# Fitting an antibody to a DUF2947 family protein

A tryptophan in a loop marks this site on the target, a DUF2947 family protein from Bacteroidota, and other aromatic and charged side chains accompany it. Every structure and binding effect described here is a computational prediction, not a measurement.

Target sequence: MNIVVDDKEIVPLNEFELGWRFEKTRCPNISESEKKKIQPVSKIESKRLNKVIDYYEQEYNLREKFTQTDWISANAESDEKIERFRNQLELTLEKWDEEIIITWHRNITLKTTKKIFIKYWTDFLYPSSDDVTLISEKTNWVMFYRHFEVANIWTKISDGNDRNNQKKNSYSR

Starting antibody Fv: VH: EVQLVESGGGLVQPGGSLRLSCAASGLTSSRYYMSWVRQAPGKGLEWVSVFKNEWYRNNADSVKGRFTISRDNSKNTLYLQMNSLRAEDTAVYYCAREGTPPGKNVWGQGTTVTVSS VL: DIQMTQSPSSLSASVGDRVTITCRASQSVYGLVNWYQQKPGKAPKLLIYANKFLQSGVPSRFSGSGSGTDFTLTISSLQPEDFAIYYCQEFDFRDNTWTFGPGTKVDIK

Computed backbone of the complex, before any changes:
């Protein structure tokens, strides 16, 4: 299944329920060009997208077509730990598609890029409050963040045409 | 440091009502999952209800329609309104705040509800 | 709904023994299990979160493993303070439900 956001359903960031996370007081290093890549969707589009995403949130639907990392720490209590998780994301997701959808479920969903997410991950993922699903728009990878400050990444098993995926699966097994 | 203190337990007749309170001190509870978990005498742990906000909440099937969870953010207090009480609701009721380390997974001492037949 | 089972339901062991407790979920939905210890008259205490991560202040003799539907809690060398009831637990993030296993009682032999 392809998850394609209807561009007409994109709403301004200042109307988004979590838009305050990307204001200068919380995210001082974000540029206006970077904010333009954070594209919330309407409540109606969020509900539509979440019906599709629900399929990918069940492990038994992923196991035949995806391989998973172990659950890894996504702790943000220090700059060292923040950078550690950023580096793990960069390495794990290096070769995977860029356009992503991020959902806090229900009516709270946005479109952005892998690059923007990895750079600002602590502004997207709040400990203790957030259970978040990230999915690439081409459905080639899925990431779960749980409010316990842990994350899990699933990447699609290639049908033989993606050498990087085949190498990765061969090493993980 | 976060502490949770339950209150409002007691003896009640079948069909009666009670409201349990869970007062949180320290960090605000407004963004955390908070739960009621009960334990009947000699039995295991049974989840009752969970609340983070109106979007992220649920009740166990055994209490659905009878129990209502809510939170007053100004008082940093979680409530469990228990109506139409039955003998099988007799238990120690724990309040818990879910989180990950250190010190973020917190349980209260429990409050006892007895529904006499 | 997800059903959780635990095995054994009870066991007797001596101080110094290696103890393994298993937990099985009826479906592999989220693959995340927490482990709790409860002593008589006390609230449960979190030991292991997300299958394998040790909660702060928990001794390193406790460890967790597993994935899919099968999860284990291991106590490498049982101590006198470890005689308790152990529960596994899963959180359904879509339905916002907790599910506890029935518990495993660890007694002094």
């Amino acid at each position: 299944m392809n998850i394609v956001v209807d561009d007409k359903e994109i709403v301004p960031l200042n109307e988004f329920e979590l838009g305050w996370r990307f204001e200068k007081t919380r995210c001082p290093n974000i540029s206006e060009s970077e904010k333009k890549k954070i594209q919330p969707v309407s409540k109606i589009e969020s509900k539509r997208l979440n019906k599709v995403i629900d399929y990918y949130e069940q492990e038994y639907n992923l196991r035949e077509k995806f391989t998973q990392t172990d659950w890894i720490s996504a702790n943000a209590e220090s700059d060292e730990k923040i950078e550690r998780f950023r580096n793990q994301l960069e390495l794990t997701l290096e070769k995977w598609d860029e356009e992503i959808i991020i959902t806090w479920h229900r009516n709270i969903t946005l479109k952005t890029t892998k690059k923007i997410f990895i750079k600002y991950w602590t502004d997207f993922l709040y400990p203790s409050s957030d259970d978040v699903t990230l999915i690439s728009e081409k459905t080639n990878w899925v990431m779960f963040y749980r409010h316990f400050e842990v994350a899990n990444i699933w990447t699609k098993i290639s049908d033989g045409n993606d050498r990087n995926n085949q190498k990765k699966n061969s090493y993980s097994r | 440091e976060v502490q949770l203190v339950e209150s409002g337990g007691g003896l009640v007749q079948p069909g009666g009502s009670l409201r349990l309170s869970c007062a949180a001190s320290g960090l605000t509870s407004s963004r955390y999952y908070m739960s009621w978990v009960r334990q009947a005498p000699g039995k295991g742990l049974e989840w009752v209800s969970v609340f983070k906000n109106e979007w992220y909440r649920n009740n166990a099937d055994s209490v659905k329609g009878r129990f209502t969870i809510s939170r007053d953010n100004s008082k940093n207090t979680l409530y469990l309104q228990m109506n139409s009480l039955r003998a099988e609701d007799t238990a120690v009721y724990y309040c818990a705040r879910e989180g990950t380390p250190p010190g973020k997974n917190v349980w209260g001492q429990g409050t006892t509800v007895t529904v006499s037949s | 709904d997800i059903q959780m089972t635990q095995s054994p339901s009870s066991l007797s062991a001596s101080v110094g023994d290696r103890v393994t407790i298993t937990c099985r979920a009826s479906q592999s939905v989220y693959g995340l299990v927490n482990w709790y210890q409860q002593k008589p008259g006390k609230a449960p205490k979190l030991l292991i979160y997300a299958n394998k991560f040790l909660q702060s202040g928990v001794p390193s003799r406790f460890s967790g493993s597993g994935s899919g539907t099968d999860f284990t809690l291991t106590i490498s060398s049982l101590q006198p303070e470890d005689f308790a009831i152990y529960y596994c637990q899963e959180f359904d993030f879509r339905d916002n439900t907790w599910t506890f296993g029935p518990g495993t009682k660890v007694d002094i032999k």

Numbering runs sequentially along each chain, without an antibody numbering scheme. Binder residues are marked VH or VL, and unmarked residues belong to the target. Each round makes a pair of swaps in the current lead, initially the starting design, so neither swap can be credited alone.

## The Trp71 side

What follows from VH R31D with VL L32I in round 1?

Prediction: affinity is expected to increase, and the pair becomes the current lead. In CDR-L1, VL Leu32 rests against Trp71 and Arg146, whereas the isoleucine meets Trp71 and Phe148. Its branched shape may suit these aromatic neighbours. The VH position, in CDR-H1, only grazes Ser128 and Ser129 with either residue.

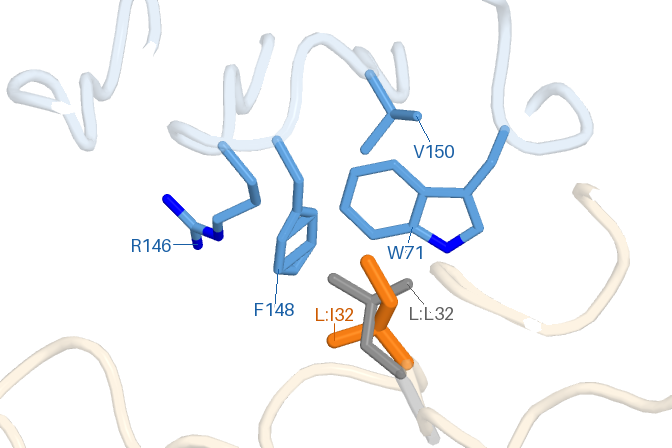
VL L32I beside Trp71, Arg146, Phe148 and Val150, with the old side chain gray, the new one orange and target residues blue. In every panel, a dashed line is a polar contact in that particular model; a bond that most other predictions lack is treated as absent in the text.

How does round 2 fare with VL Y30A and VL N51T?

Prediction: the design is predicted to bind worse and is dropped. VL Ala30 gives up the tyrosine's light contact with Glu57 and Arg146, and VL Thr51 leaves Trp71. CDR-L1 also loses backbone hydrogen bonds to Glu59, Tyr60 and Trp71, suggesting that alanine supports the loop poorly.

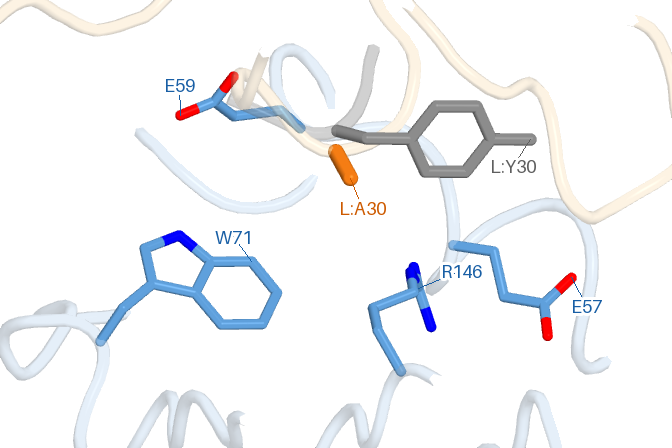
VL Y30A near Glu57, Glu59, Trp71 and Arg146.

## Around Asp131 and His147

What do VH T100G and VL F91Y do in round 3?

Prediction: a predicted gain makes this the current lead. In CDR-L3, VL Phe91 lies against His147. Tyrosine keeps that contact, extends to Phe148 and hydrogen-bonds to Asp131, a natural partner for its hydroxyl. This plausibly outweighs the Phe148 packing that VH Gly100 surrenders.

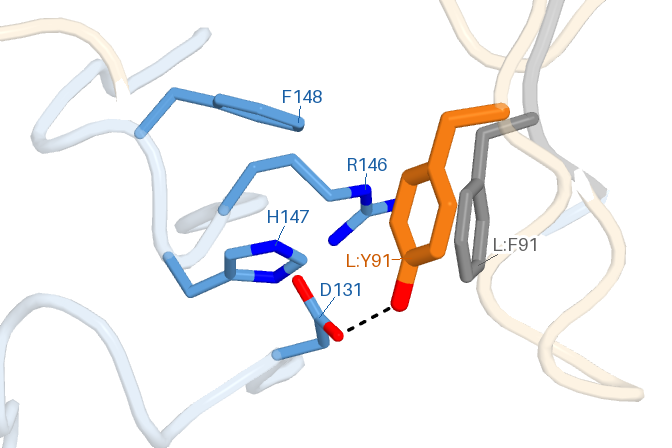
VL F91Y with Asp131, Arg146, His147 and Phe148.

Where do VH K52S and VL N96Y take round 4?

Prediction: predicted affinity decreases, so the lead stands. In CDR-H2, VH Lys52 lies along Ser129 and hydrogen-bonds to its backbone, which the short serine hardly reaches. VL Tyr96 also forfeits the asparagine's hydrogen bond to Arg106. Either loss could matter.

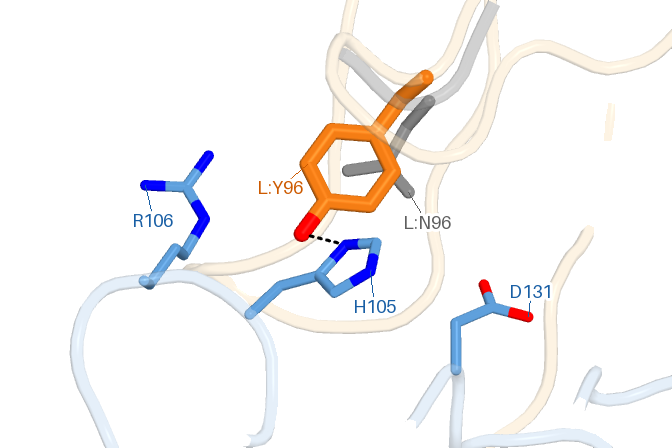
VL N96Y near His105, Arg106 and Asp131.

What happens in round 5, with VH K104H and VL W98L?

Prediction: the result is a predicted loss, and both swaps are discarded. Histidine, shorter and mostly neutral, does not reproduce the salt bridge from VH Lys104 in CDR-H3 to Glu149. VL Leu98 loses the tryptophan's contact with His147, and VL Tyr91 lets go of Asp131.

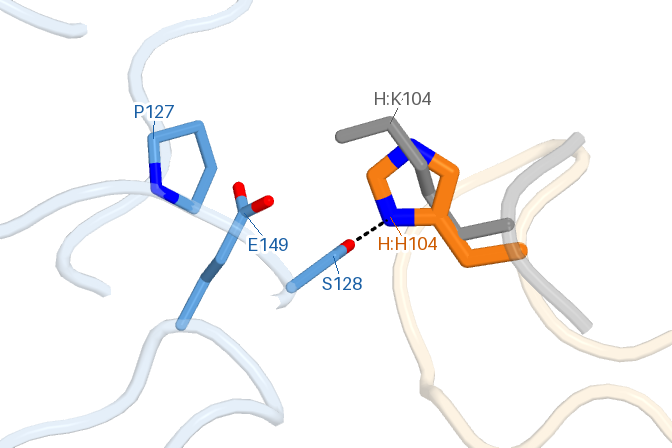
VH K104H near Pro127, Ser128 and Glu149.

How does round 6 respond to VH P101N and VL F93I?

Prediction: this variant is predicted to bind far worse and is set aside. The ring of VL Phe93 spans Glu57, His105, Asp131 and Arg146, while isoleucine retains only Arg146. A broad, flat side chain probably fits this spot better. VH Asn101 meanwhile sits against Glu77, where the proline met Glu149.

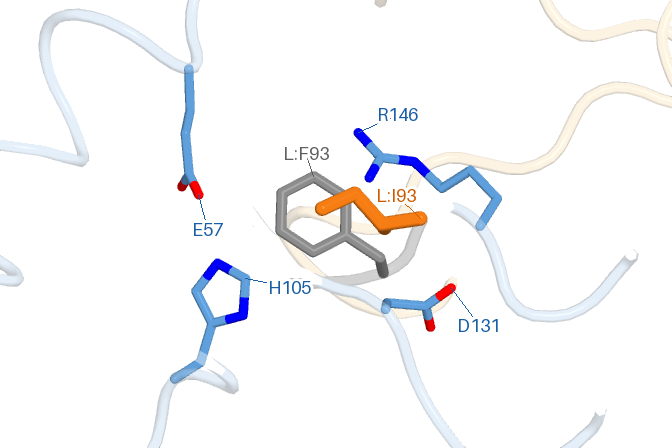
VL F93I among Glu57, His105, Asp131 and Arg146.

What comes of VH R97K and VL Y91H in round 7?

Prediction: computed affinity decreases, leaving the lead unchanged. VH Lys97 fails to keep the arginine's hydrogen bond to Ser128. VL His91 holds Phe148 but loses Asp131 and His147, so a polar ring without tyrosine's reach seems insufficient.

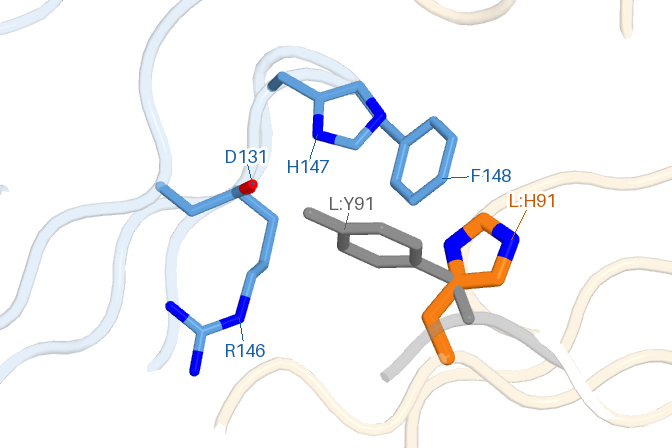
VL Y91H with Asp131, Arg146, His147 and Phe148.

## The Glu57 edge and neighbouring loops

What is the effect of VL Y30L and VL F93Y in round 8?

Prediction: the design is predicted to bind better and becomes the current lead. Where VL Tyr30 made only glancing contacts, leucine settles against Glu57, Glu59 and Phe144, and its backbone hydrogen-bonds to Trp71. VL Tyr93 preserves the phenylalanine's packing and adds a hydrogen bond to Glu57. As in round 3, a new hydroxyl finds a carboxylate, though either swap may drive the gain.

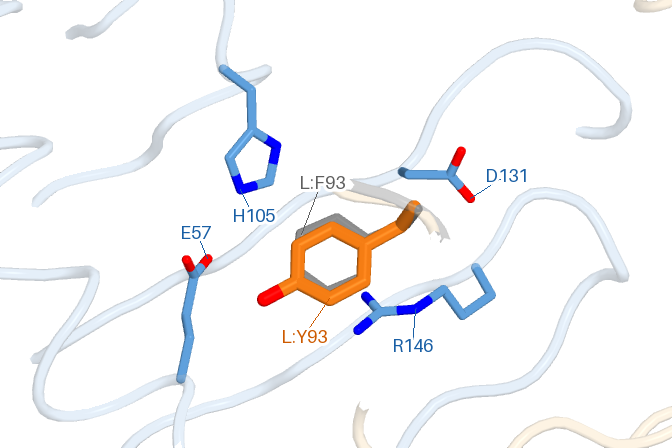
VL F93Y among Glu57, His105, Asp131 and Arg146.

How do VH W55Y and VL I32V compare in round 9?

Prediction: predicted affinity is about the same, and the lead is kept. VH Tyr55 lacks the backbone hydrogen bond that the tryptophan makes to Arg106. The smaller VL Val32 loses Arg146 but retains Trp71 and Phe148. The backbone bond of VL Leu30 shifts from Trp71 to Arg146, perhaps compensating.

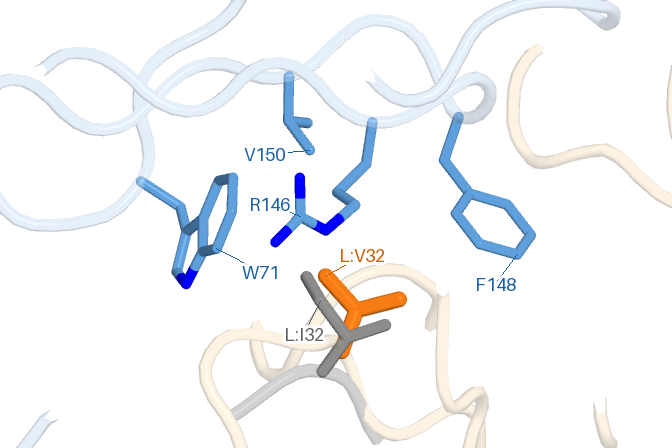
VL I32V beside Trp71, Arg146, Phe148 and Val150.

What results from VH D31W and VL G31W in round 10?

Prediction: with a predicted loss, neither is retained. Like the residues they replace, the tryptophans merely skim the target, VH at Ser128 and Ser129 and VL at Trp71. VH Lys52 loses its hold on Ser129, so the bulk may disturb neighbours without adding useful packing.

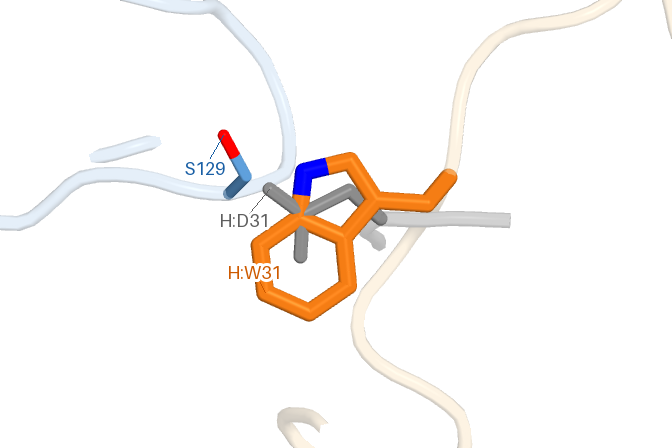
VH D31W near Ser129.

How does round 11 turn out with VH P101A and VL V29M?

Prediction: modelled binding is essentially unchanged, and the lead stays. VH Ala101 gives up the proline's packing on Phe148 and Glu149, which therefore looks dispensable. VL Met29 trades a faint touch on Arg146 for one on Gln58. This tolerance hints that VL F93I was the costlier swap in round 6, though alanine is not asparagine.

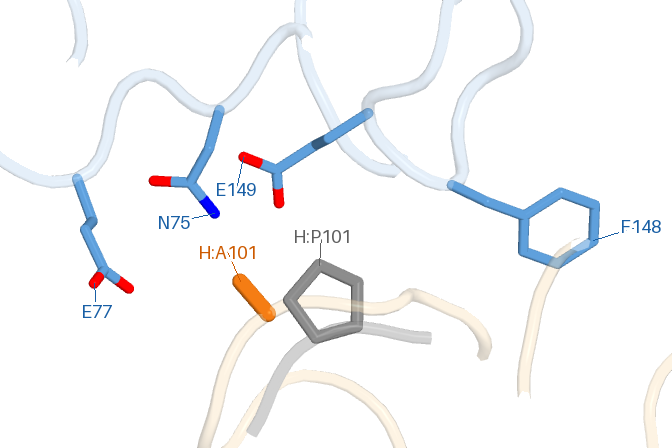
VH P101A near Asn75, Glu77, Phe148 and Glu149.

## The strand and loop from Arg146 to Val150

What do VL I32L and VL Y93L bring to round 12?

Prediction: affinity is predicted to decrease, and the pair is dropped. VL Leu32 meets the same partners as the isoleucine. VL Leu93, however, keeps only Asp131, losing Glu57, His105 and Arg146, and nearby CDR-L3 hydrogen bonds to Arg106 disappear. Removal of the ring is the likelier cause.

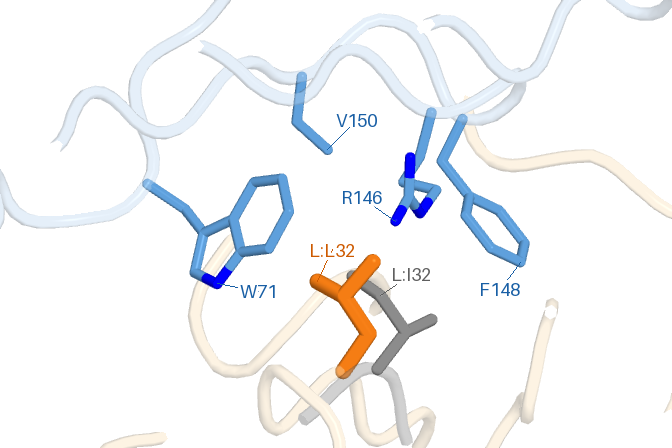
VL I32L beside Trp71, Arg146, Phe148 and Val150.

What about VL I32L with VL A50K in round 13?

Prediction: a large predicted loss rules this pair out. No reliable bound arrangement emerges, so there are no new contacts to read. VL Ala50 in CDR-L2 normally sits against Val150, where a long, charged lysine may not fit. VL Leu32 packs normally in round 12, which casts suspicion on the lysine.

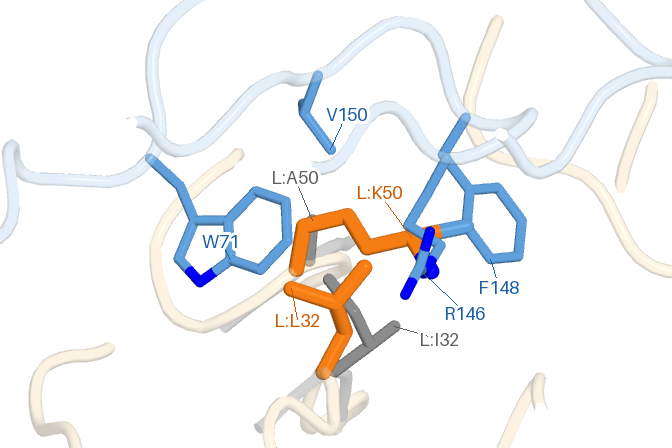
VL I32L and VL A50K, with Trp71, Arg146, Phe148 and Val150.

## From Ser128 across to CDR-L1

How does round 14 go with VH Y33T and VL G31F?

Prediction: the variant is predicted to bind worse, so the lead remains. VH Thr33 exchanges the tyrosine's packing on His147 for hydrogen bonds to the Ser128 backbone. VH Lys52 shifts toward Asp131 and His147, loosening its grip on Ser129, while VL Phe31 only brushes Trp71, as the glycine does. The new polar contacts apparently do not repay the losses.

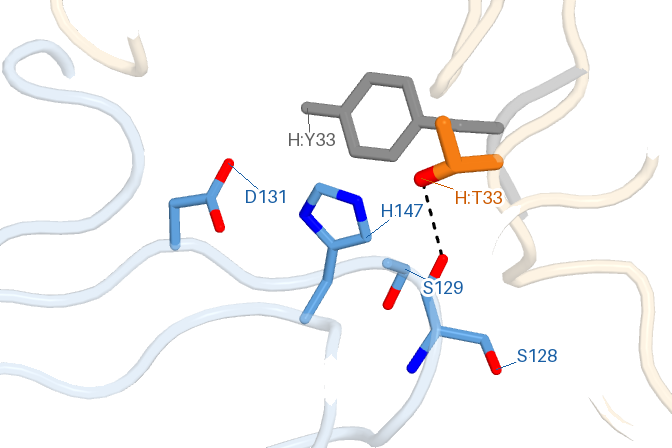
VH Y33T with Ser128, Ser129, Asp131 and His147.

What follows VH G99L and VL Y91L in round 15?

Prediction: predicted affinity decreases sharply, and both are rejected. VL Leu91, lacking ring and hydroxyl, keeps only Phe148. VH Leu99 presses on Ser128, whereas the glycine grazes Phe148. The salt bridge to Glu149 and the VL Tyr93 bond to Glu57 also vanish, suggesting wider disruption.

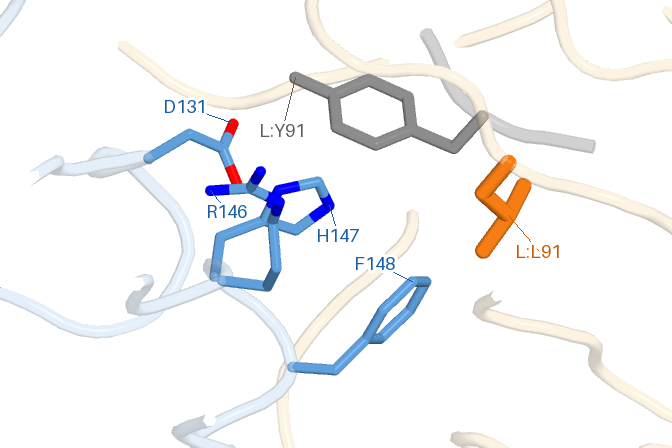
VL Y91L with Asp131, Arg146, His147 and Phe148.

Where does round 16 land with VH N53T and VL I32V?

Prediction: this is a predicted loss, and the lead holds. VL Val32 again loses Arg146, as it does without net cost in round 9. Neither VH Asn53 nor the threonine steadily touches the target, but the adjacent VH Lys52 releases Ser129. An indirect effect on CDR-H2 is plausible.

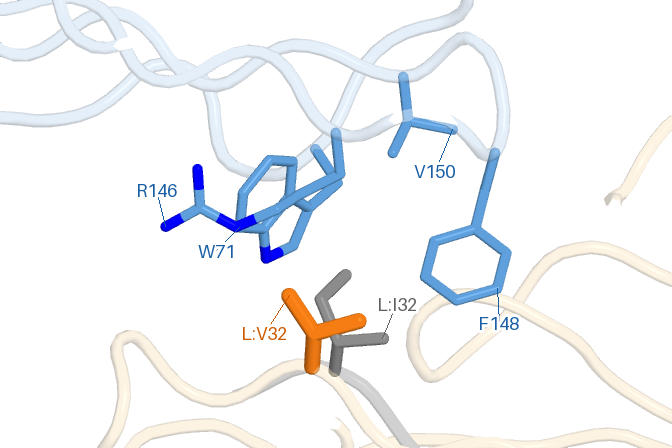
VL I32V beside Trp71, Arg146, Phe148 and Val150.

What do VL L30I and VL N96Y yield in round 17?

Prediction: computed affinity stays about level, and the swaps are not adopted. VL Ile30 keeps Glu59 and Phe144, loses Glu57, and packs against Trp71 in place of the backbone bond. VL Tyr96 again loses the hydrogen bond to Arg106. That bond may be expendable, which points toward VH K52S in round 4.

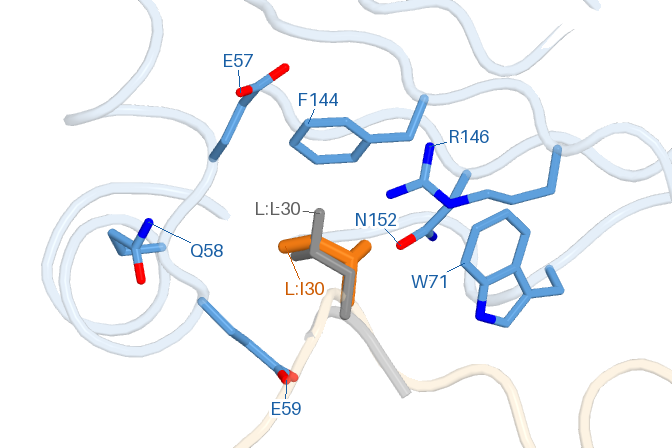
VL L30I among Glu57, Gln58, Glu59, Trp71, Phe144, Arg146 and Asn152.

## The whole interface

The best design is the lead from round 8, carrying VH R31D and T100G with VL Y30L, L32I, F91Y and F93Y. It is predicted to bind far better than the start, with a confidently modelled interface.

Final sequence: VH: EVQLVESGGGLVQPGGSLRLSCAASGLTSSDYYMSWVRQAPGKGLEWVSVFKNEWYRNNADSVKGRFTISRDNSKNTLYLQMNSLRAEDTAVYYCAREGGPPGKNVWGQGTTVTVSS VL: DIQMTQSPSSLSASVGDRVTITCRASQSVLGIVNWYQQKPGKAPKLLIYANKFLQSGVPSRFSGSGSGTDFTLTISSLQPEDFAIYYCQEYDYRDNTWTFGPGTKVDIK

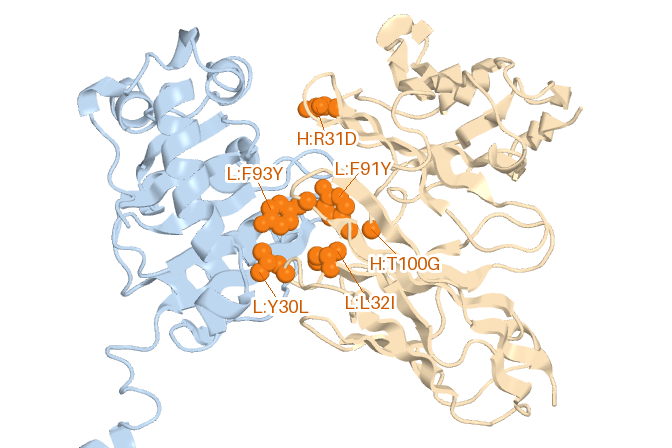
The final complex, target pale blue and binder pale orange, with side chains that differ from the start as orange spheres.

The predictions favor tyrosines at VL positions 91 and 93. Their rings cover His147, Phe148, His105 and Arg146, while their hydroxyls can serve Asp131 and Glu57. Around Trp71 and Phe144, they favor medium aliphatic residues at VL positions 30 and 32, and a small VL Ala50 against Val150.

They also favor keeping the long basic side chains: VH Lys52 at Ser129, VH Arg97 at Ser128 and VH Lys104 at Glu149. VH Tyr33 and VL Trp98 appear worth retaining against His147.

Since every swap is tested with a partner, the cautions are inferences too. The predictions argue against aliphatic replacements for the CDR-L3 aromatics, large rings at position 31 of either chain, lysine facing Val150, and changes that pull VH Lys52 away from Ser129.